Scientist: How does an antibody grip a surface where positively charged arginines and lysines sit among aromatic and aliphatic side chains? That is the problem posed by this site, made mostly of strands, on a WYL domain-containing protein from Bacillales.

The target sequence, possibly a single domain of the protein, is: MSPVNIEKYVGRKAEIIYQDSKGNFTKRRVSVYSVRDGQVRVLDWGKKSFRTLKEERILSALPFVGRTG

The starting antibody Fv, with its heavy and light variable domains, is: VH: QVHLVQSGSELKKPGASVKVSCKASGYTFTDVPIKWVRQAPGQGLEWMGWIFPKTGDTAYAQGFTGRFVFSLDTSVDTAFLEISSLKTEDTGIYYCATDDDLGYDDEDDYANLFRVWGRGTLVTVSS VL: QSVLTQPPSASGTPGQSVNISCSGSSSNIGSNYVYWYQQLPGTAPKLLIYRTSSRPSGVPDRFSGSKSDTSASLAISGLRSEDEADYYCATNGNSLGSILFGGGTKLTVL

Backbone model:
Amino acid sequence: MSPVNIEKYVGRKAEIIYQDSKGNFTKRRVSVYSVRDGQVRVLDWGKKSFRTLKEERILSALPFVGRTG
Amino acid sequence: QVHLVQSGSELKKPGASVKVSCKASGYTFTDVPIKWVRQAPGQGLEWMGWIFPKTGDTAYAQGFTGRFVFSLDTSVDTAFLEISSLKTEDTGIYYCATDDDLGYDDEDDYANLFRVWGRGTLVTVSS
Amino acid sequence: QSVLTQPPSASGTPGQSVNISCSGSSSNIGSNYVYWYQQLPGTAPKLLIYRTSSRPSGVPDRFSGSKSDTSASLAISGLRSEDEADYYCATNGNSLGSILFGGGTKLTVL
């Protein structure tokens, strides 16, 4: 489903579009830490915490250069 | 079953170094951060920072950016905390912890904080 | 001086209820889930409440959590002597991946 190869972002930063199970879209700035079995471990810059995302719900990814606040 | 096994108690003199280990089992070590927490005698929990095994990335809380070093040996699924130039105020119990986030719901992304804790390693620094 | 403020102690008698407060700010408790940890004497902390109000498997329903605005509360009903422990609130901090702990509350069951 997802055309995005989020694995190439492991160890890097991405700005992603993420779709929840209700179909809502959020834009998130993340540091990507691991991808396994359809799960993506990130550090979410907005929420300032580690999160696990479903790979299939990542609809786009672009690199970004981010600053911590 | 996720398990964190920490090394035994240490008795050190001021100025020495110590290296505390935290061996993980029951999950894929590289996929989840290892978090470190200090507890001085009779005191509360004090967050020290984290290391992510897959990338080696670290973050240290304010006050832990100098003499405290997180490291890894991924061949044996072990995280380490090294404290150099020990001071008496470094006396305390040092915990490693990690998130057990395998039970995500499908609507939102969530993670539990400090789901699994090691038993702690007592480091005593005394003249 | 903890950013999250808890009373240093609380007490109750068996069978009663107590609440332990955790006061923060809009940038921490007001914007994030709250977690509670129980630390029995001589042991590692144990997760008691996650995502403000959820209980892990094995935690009895007499433990409940809530928050309102910038303050969180742990409620313990039907107090038992084995509830005598230190209780810590926690939430996400202001740096990436950082954690704030409350100063802890020593609960005595008389």
């Amino acid at each position: 489903m997802s055309p995005v190869n989020i694995e190439k972002y492991v160890g890097r930063k991405a700005e992603i579009i993420y779709q929840d199970s209700k179909g809502n879209f959020t834009k998130r700035r993340v540091s990507v830490y691991s991808v396994r079995d359809g799960q993506v471990r990130v550090l979410d810059w907005g929420k300032k915490s580690f999160r696990t995302l479903k790979e299939e719900r990542i609809l786009s990814a672009l690199p970004f250069v981010g600053r911590t606040g | 079953q996720v398990h964190l096994v920490q090394s035994g108690s240490e008795l050190k003199k001021p100025g020495a170094s110590v290296k505390v280990s935290c061996k993980a089992s029951g999950y894929t070590f590289t996929d989840v951060p290892i978090k470190w927490v200090r507890q001085a005698p009779g005191q509360g929990l004090e967050w020290m920072g984290w290391i992510f095994p897959k990338t080696g990335d670290t973050a240290y809380a304010q006050g832990f950016t100098g003499r405290f070093v997180f490291s890894l040996d991924t061949s044996v699924d072990t995280a380490f905390l090294e404290i150099s130039s020990l001071k008496t105020e470094d006396t305390g119990i040092y915990y490693c912890a990690t998130d057990d986030d395998l039970g995500y719901d499908d609507e939102d992304d969530y993670a539990n904080l400090f789901r699994v804790w090691g038993r702690g390693t007592l480091v005593t620094v005394s003249s | 001086q903890s950013v999250l403020t808890q009373p240093p102690s609380a007490s109750g008698t068996p069978g009663q209820s107590v609440n332990i407060s955790c006061s923060g700010s809009s940038s921490n408790i007001g914007s994030n889930y709250v977690y509670w940890y129980q630390q029995l004497p001589g042991t590692a902390p144990k997760l008691l409440i996650y995502r403000t109000s959820s209980r892990p498997s094995g935690v009895p329903d007499r433990f409940s959590g809530s928050k309102s605005d910038t303050s969180a509360s742990l409620a313990i009903s039907g107090l038992r002597s084995e509830d005598e422990a230190d209780y810590y609130c926690a939430t996400n901090g202001n740096s990436l991946g950082s954690i704030l702990f409350g100063g802890g509350t020593k609960l005595t069951v008389l």

Colleague: Such a surface offers both charge pairing and nonpolar packing, and a swap can alter either. Every structure and binding effect I describe comes from computation, with no measurement behind it. Numbering runs sequentially along each chain, without an antibody numbering scheme. Each candidate is compared with the parent sequence, meaning the best design up to that point.

Scientist: What comes of F to Y at heavy-chain position 52?

Colleague: This candidate is predicted to bind more tightly and becomes the parent sequence. In CDR-H2, phenylalanine lies against target Y33, R41 and F50. Tyrosine keeps the two aromatic partners, while heavy-chain V32 takes up contact with target R41. Backbone hydrogen bonds from heavy-chain D31 and D106 disappear, as does the contact of heavy-chain W50 with target Y33. The added hydroxyl has no evident partner, so the contacts don't readily explain the gain.

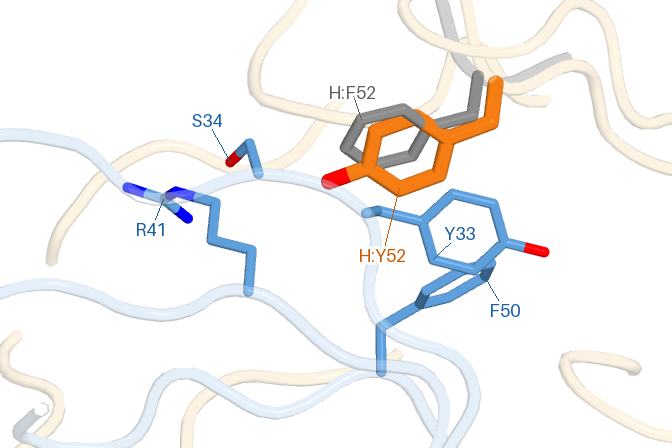
F to Y at heavy-chain position 52, with the old side chain gray, the new one orange, and target Y33, S34, R41 and F50 blue. Dashes in these pictures mark polar contacts in a single prediction; the text goes by what most predictions agree on, which may be fewer bonds.

Scientist: And D to T at heavy-chain position 31?

Colleague: By the model, it is far less likely to bind, so D stays. This CDR-H1 aspartate rests against target R36 and forms a salt bridge with it. Neutral threonine only grazes target S34, R36 and R41. Heavy-chain T28 gains a hydrogen bond to target R36, but that apparently cannot replace the charge pair.

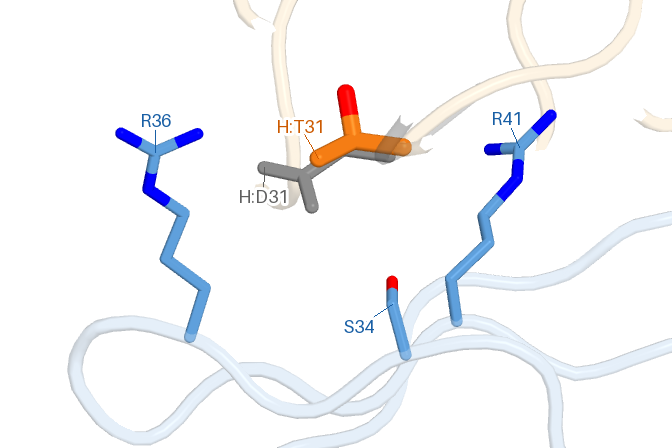
D to T at heavy-chain position 31, beside target S34, R36 and R41.

Scientist: What about T to G at heavy-chain position 28?

Colleague: The candidate is predicted to bind more weakly and is set aside. Threonine in CDR-H1 leans on target R36, whereas glycine makes no lasting contact. Heavy-chain D31 also stops packing against that arginine, though it regains a backbone hydrogen bond to target R41. A side chain here probably helps enclose target R36.

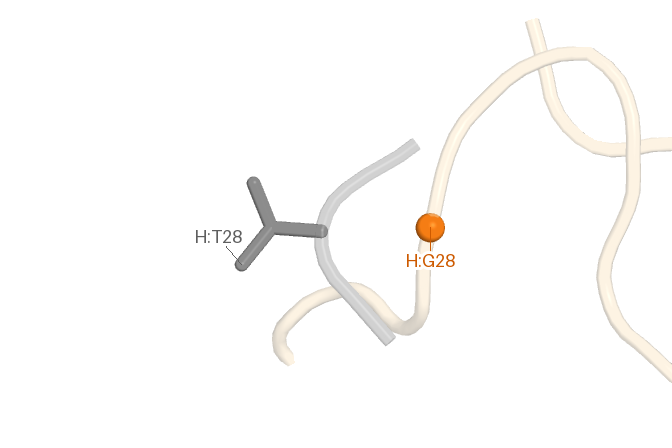
T to G at heavy-chain position 28, with the old binder overlaid on the new pose and no target residue near enough to draw.

Scientist: How does D to H at heavy-chain position 106 fare?

Colleague: Predicted binding is about the same, and the parent sequence stands. The CDR-H3 aspartate merely brushes target S21 and R51, and histidine merely brushes target K54. With so little contact either way, this position seems peripheral.

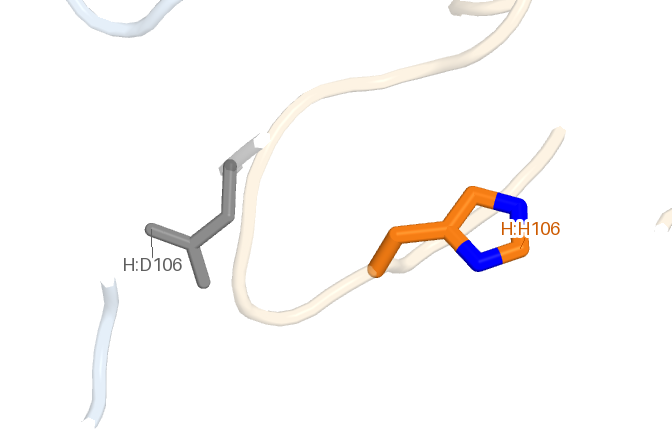
D to H at heavy-chain position 106, with the old binder overlaid on the new pose and no target residue within drawing range.

Scientist: Suppose the swap is D to G at heavy-chain position 31.

Colleague: Then the antibody is predicted to bind far more weakly, and D is retained. Glycine makes a backbone hydrogen bond to target S34, and heavy-chain D108 gains a salt bridge with target R28, but the packing and salt bridge with target R36 are gone. Threonine loses the same contacts, which suggests that a carboxylate beside this particular arginine matters.

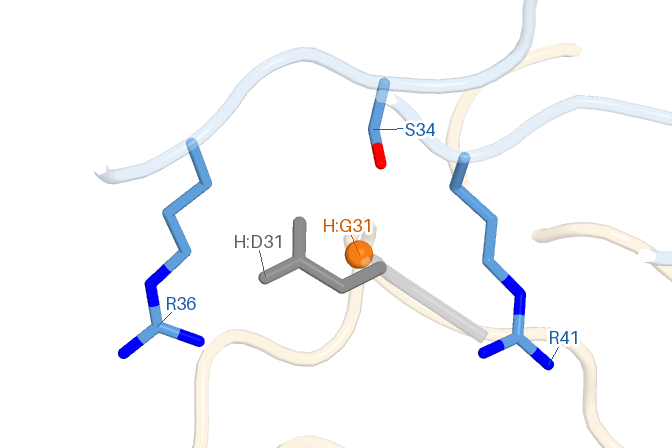
D to G at heavy-chain position 31, with target S34, R36 and R41.

Scientist: What does P to L at heavy-chain position 33 do?

Colleague: It makes binding far less likely, by the model, and is dropped. This CDR-H1 proline sits against target F50. With leucine, the antibody cannot be placed reliably on the target, so there are no new contacts to interpret. Extra bulk or the loss of proline's backbone restraint could be responsible, but both are conjecture.

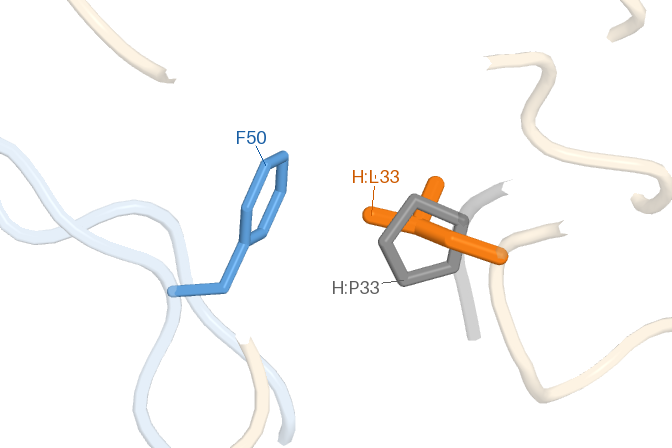
P to L at heavy-chain position 33, with target F50.

Scientist: And Y to R at heavy-chain position 110?

Colleague: The model finds it about as likely to bind, so Y remains. Tyrosine in CDR-H3 contacts target T52. Arginine keeps that contact, adds a hydrogen bond between their backbones, and forms another with target Q39. Perhaps the cost of bringing positive charge to a basic surface offsets those bonds.

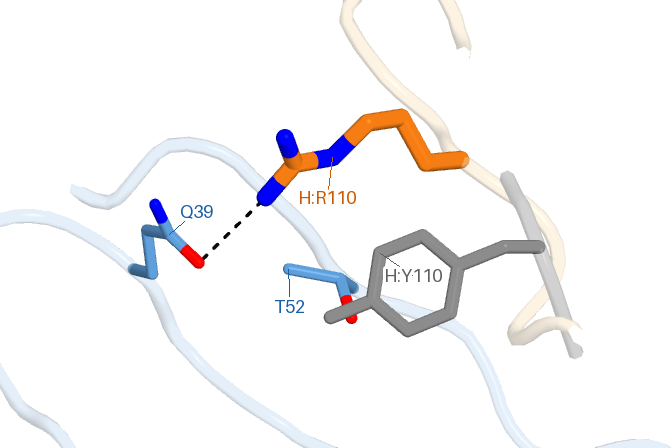
Y to R at heavy-chain position 110, near target Q39 and T52, with the old binder overlaid on the new pose.

Scientist: What follows from K to D at heavy-chain position 35?

Colleague: This one is predicted to bind more weakly and isn't carried forward. The CDR-H1 lysine reaches target F50, while the shorter aspartate has no stable target contact. Elsewhere, heavy-chain Y52 gains a hydrogen bond to target S34 and heavy-chain A111 meets target R51, but heavy-chain V32 loses target R41. I infer that lysine's long hydrocarbon stem suits the aromatic ring better than a short acid does.

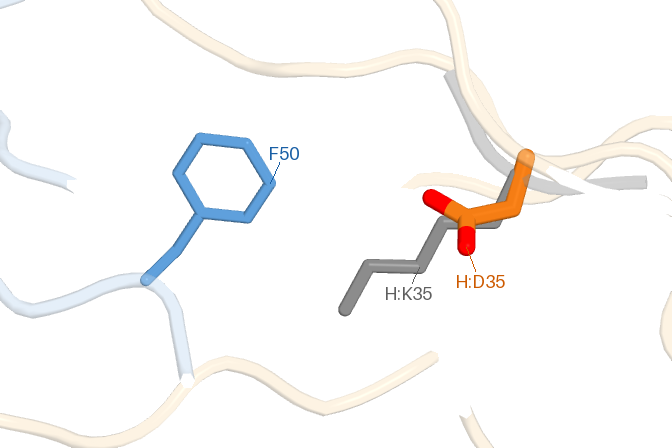
K to D at heavy-chain position 35, with target F50.

Scientist: How about D to G at heavy-chain position 57?

Colleague: By the model, the candidate is much less likely to bind, leaving the parent sequence as it is. The CDR-H2 aspartate both touches target Y33 and hydrogen-bonds to it. Glycine does neither, and heavy-chain V32 also slips off target R41. A carboxylate is a good acceptor for a tyrosine hydroxyl, so that loss is a plausible cause, though added loop flexibility may contribute.

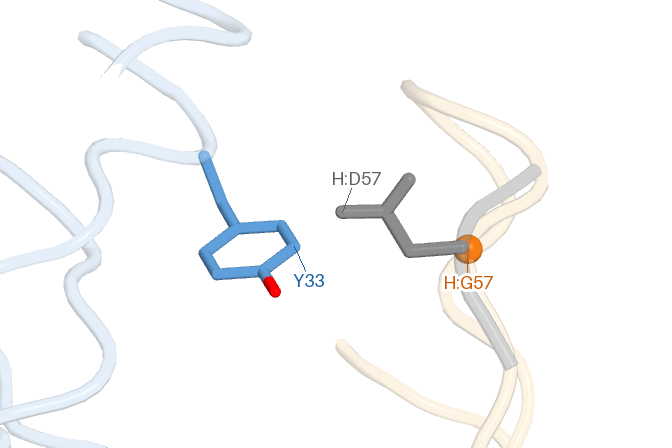
D to G at heavy-chain position 57, with target Y33.

Scientist: What happens with T to I at heavy-chain position 28?

Colleague: It is predicted to bind more tightly, so I28 joins Y52 in the heavy chain of the parent sequence. Both threonine and isoleucine lie against target R36, and no new partner appears. An arginine offers a hydrocarbon stretch as well as a charged tip, and isoleucine may cover that stretch better. That would also fit the setback with glycine.

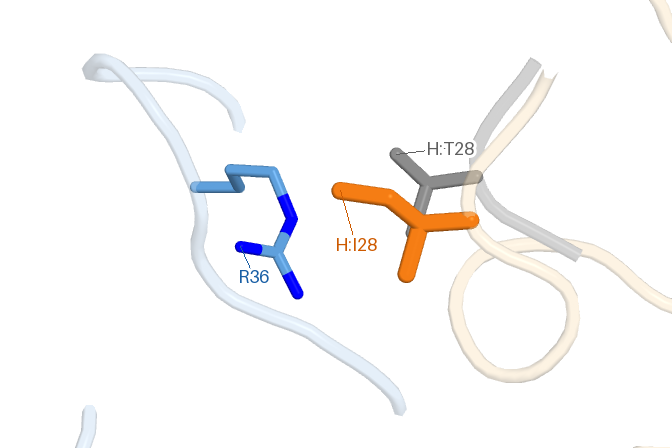
T to I at heavy-chain position 28, beside target R36.

Scientist: And L to D at light-chain position 96?

Colleague: The prediction is that it binds far more weakly, so L stays. This CDR-L3 leucine nestles among target L43, W45 and K48. Aspartate keeps only a glancing contact with target L43, and heavy-chain W50 loses its own contact with that residue. A short, strongly hydrated acid seems poorly matched to this largely nonpolar patch, even with a lysine nearby.

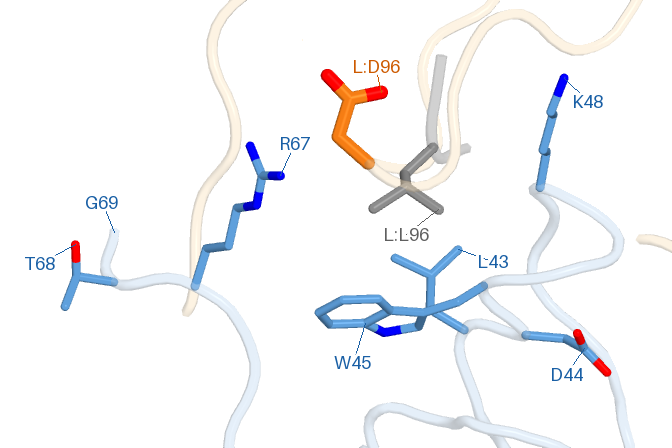
L to D at light-chain position 96, with target residues including L43, W45 and K48.

Scientist: Where does N to Q at light-chain position 92 lead?

Colleague: To essentially unchanged predicted binding, and the swap isn't kept. Asparagine in CDR-L3 skims target K47, S49 and R51. The longer glutamine settles against target K48 and S49 and hydrogen-bonds to that lysine's backbone. The contacts don't explain why this closer fit brings no benefit.

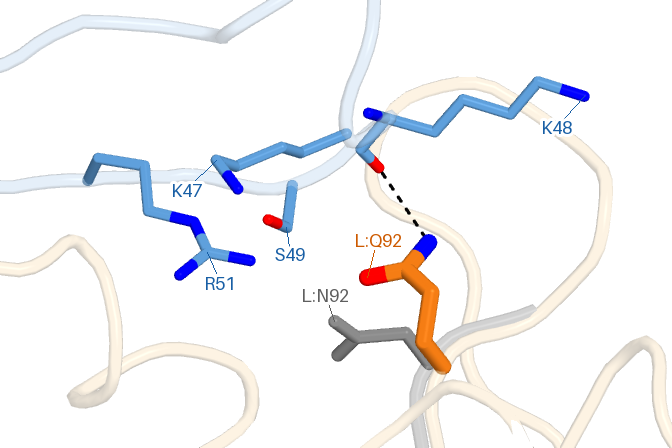
N to Q at light-chain position 92, with target K47, K48, S49 and R51.

Scientist: What about L to N at light-chain position 96?

Colleague: Binding is far less likely, by the model, and the parent sequence keeps leucine. Asparagine still meets target L43 but gives up target W45 and K48, while heavy-chain L102 gains contact with target R41. Since neutral asparagine suffers as aspartate does, the likely problem is the loss of leucine's nonpolar surface, more than charge alone.

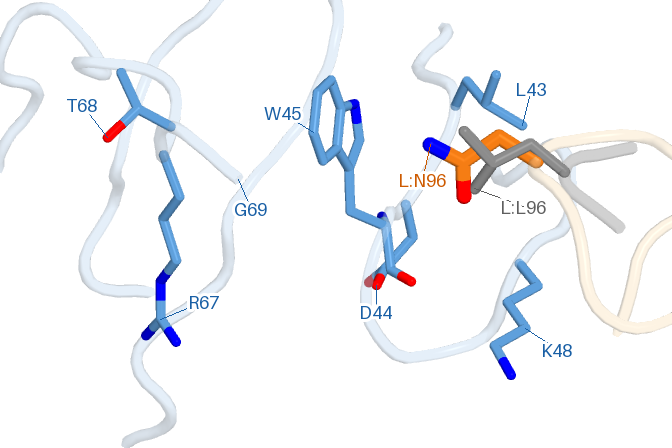
L to N at light-chain position 96, with target residues including L43, W45 and K48.

Scientist: How does K to F at heavy-chain position 35 turn out?

Colleague: It is predicted to bind about as tightly, so K stays. Phenylalanine rests against target F50 just as lysine does, and heavy-chain L102 picks up target R41. Taken with the aspartate candidate, this suggests that the position needs reach and a nonpolar surface, while positive charge is dispensable.

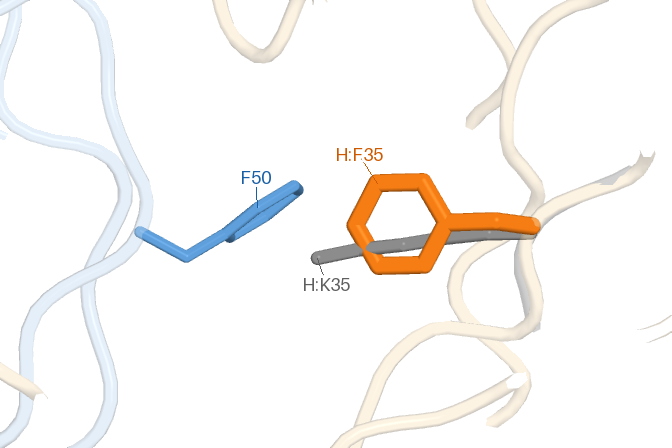
K to F at heavy-chain position 35, with target F50.

Scientist: And I to V at heavy-chain position 28?

Colleague: By the model, the two are about equally likely to bind, and isoleucine is retained. Valine preserves the contact with target R36, while heavy-chain K54 comes close to that like-charged arginine. A smaller branched, nonpolar side chain appears sufficient here.

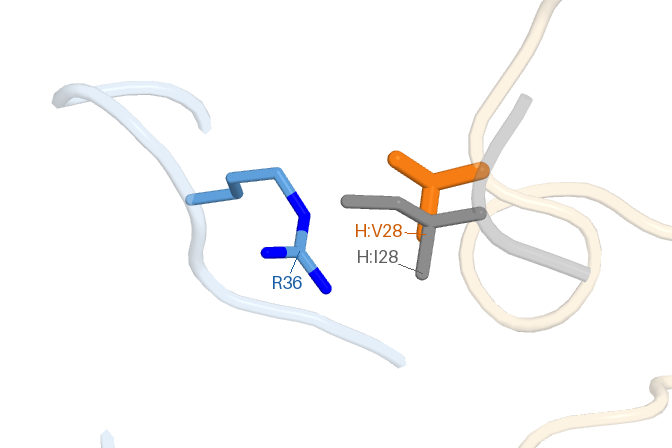
I to V at heavy-chain position 28, beside target R36.

Scientist: What comes of V to Y at heavy-chain position 32?

Colleague: The candidate is predicted to bind more tightly and becomes the parent sequence. Valine in CDR-H1 lies against target R41, and tyrosine keeps that contact while adding a hydrogen bond. Heavy-chain D31 also gains a salt bridge with the same arginine. Engaging it with both residues plausibly outweighs the approach of heavy-chain K54 to the positive charge of target R36.

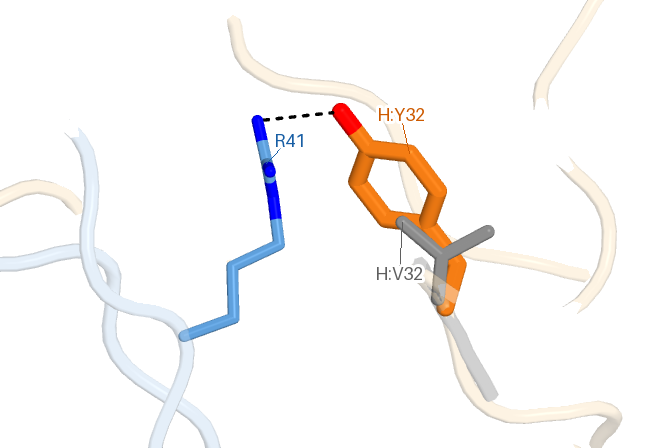
V to Y at heavy-chain position 32, beside target R41.

Scientist: Which design is best overall?

Colleague: The one carrying three heavy-chain swaps: F to Y at position 52, T to I at position 28 and V to Y at position 32. It is predicted to bind far more tightly than the starting design, and its interface is modelled with confidence.

Its sequence is: VH: QVHLVQSGSELKKPGASVKVSCKASGYIFTDYPIKWVRQAPGQGLEWMGWIYPKTGDTAYAQGFTGRFVFSLDTSVDTAFLEISSLKTEDTGIYYCATDDDLGYDDEDDYANLFRVWGRGTLVTVSS VL: QSVLTQPPSASGTPGQSVNISCSGSSSNIGSNYVYWYQQLPGTAPKLLIYRTSSRPSGVPDRFSGSKSDTSASLAISGLRSEDEADYYCATNGNSLGSILFGGGTKLTVL

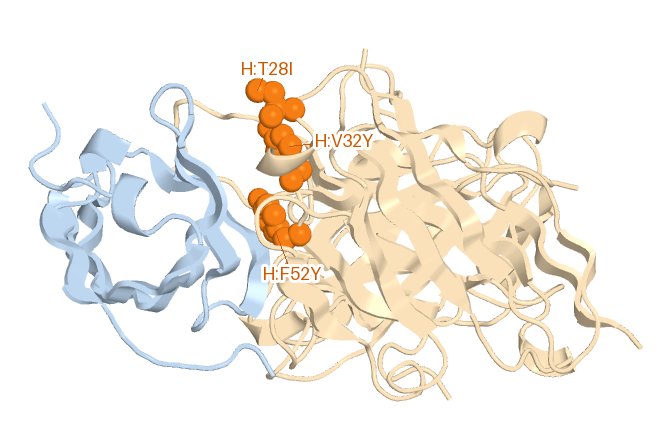
The whole final complex, with the target pale blue, the binder pale orange and the side chains that differ from the start as orange spheres.

Scientist: So what does this target want from a binder?

Colleague: The predictions favor surrounding target R36 and R41 with both charge and packing. On the heavy chain, that means isoleucine or valine at 28, aspartate at 31 and tyrosine at 32. Around target Y33 and F50, the favored heavy-chain residues are proline at 33, lysine or phenylalanine at 35, tyrosine at 52 and aspartate at 57. Leucine at light-chain 96 covers target L43, W45 and K48. In the final model, heavy-chain D101, D108 and D109 also pair with target arginines, though no swap tests their importance.

The predictions argue against glycine at heavy-chain 28, 31 or 57, threonine at heavy-chain 31, leucine at heavy-chain 33, and short polar residues on the nonpolar patches. Despite the target's many basic residues, aspartate is disfavored at heavy-chain 35 and light-chain 96. Extra hydrogen bonds alone, as at heavy-chain 110 and light-chain 92, do not ensure tighter predicted binding.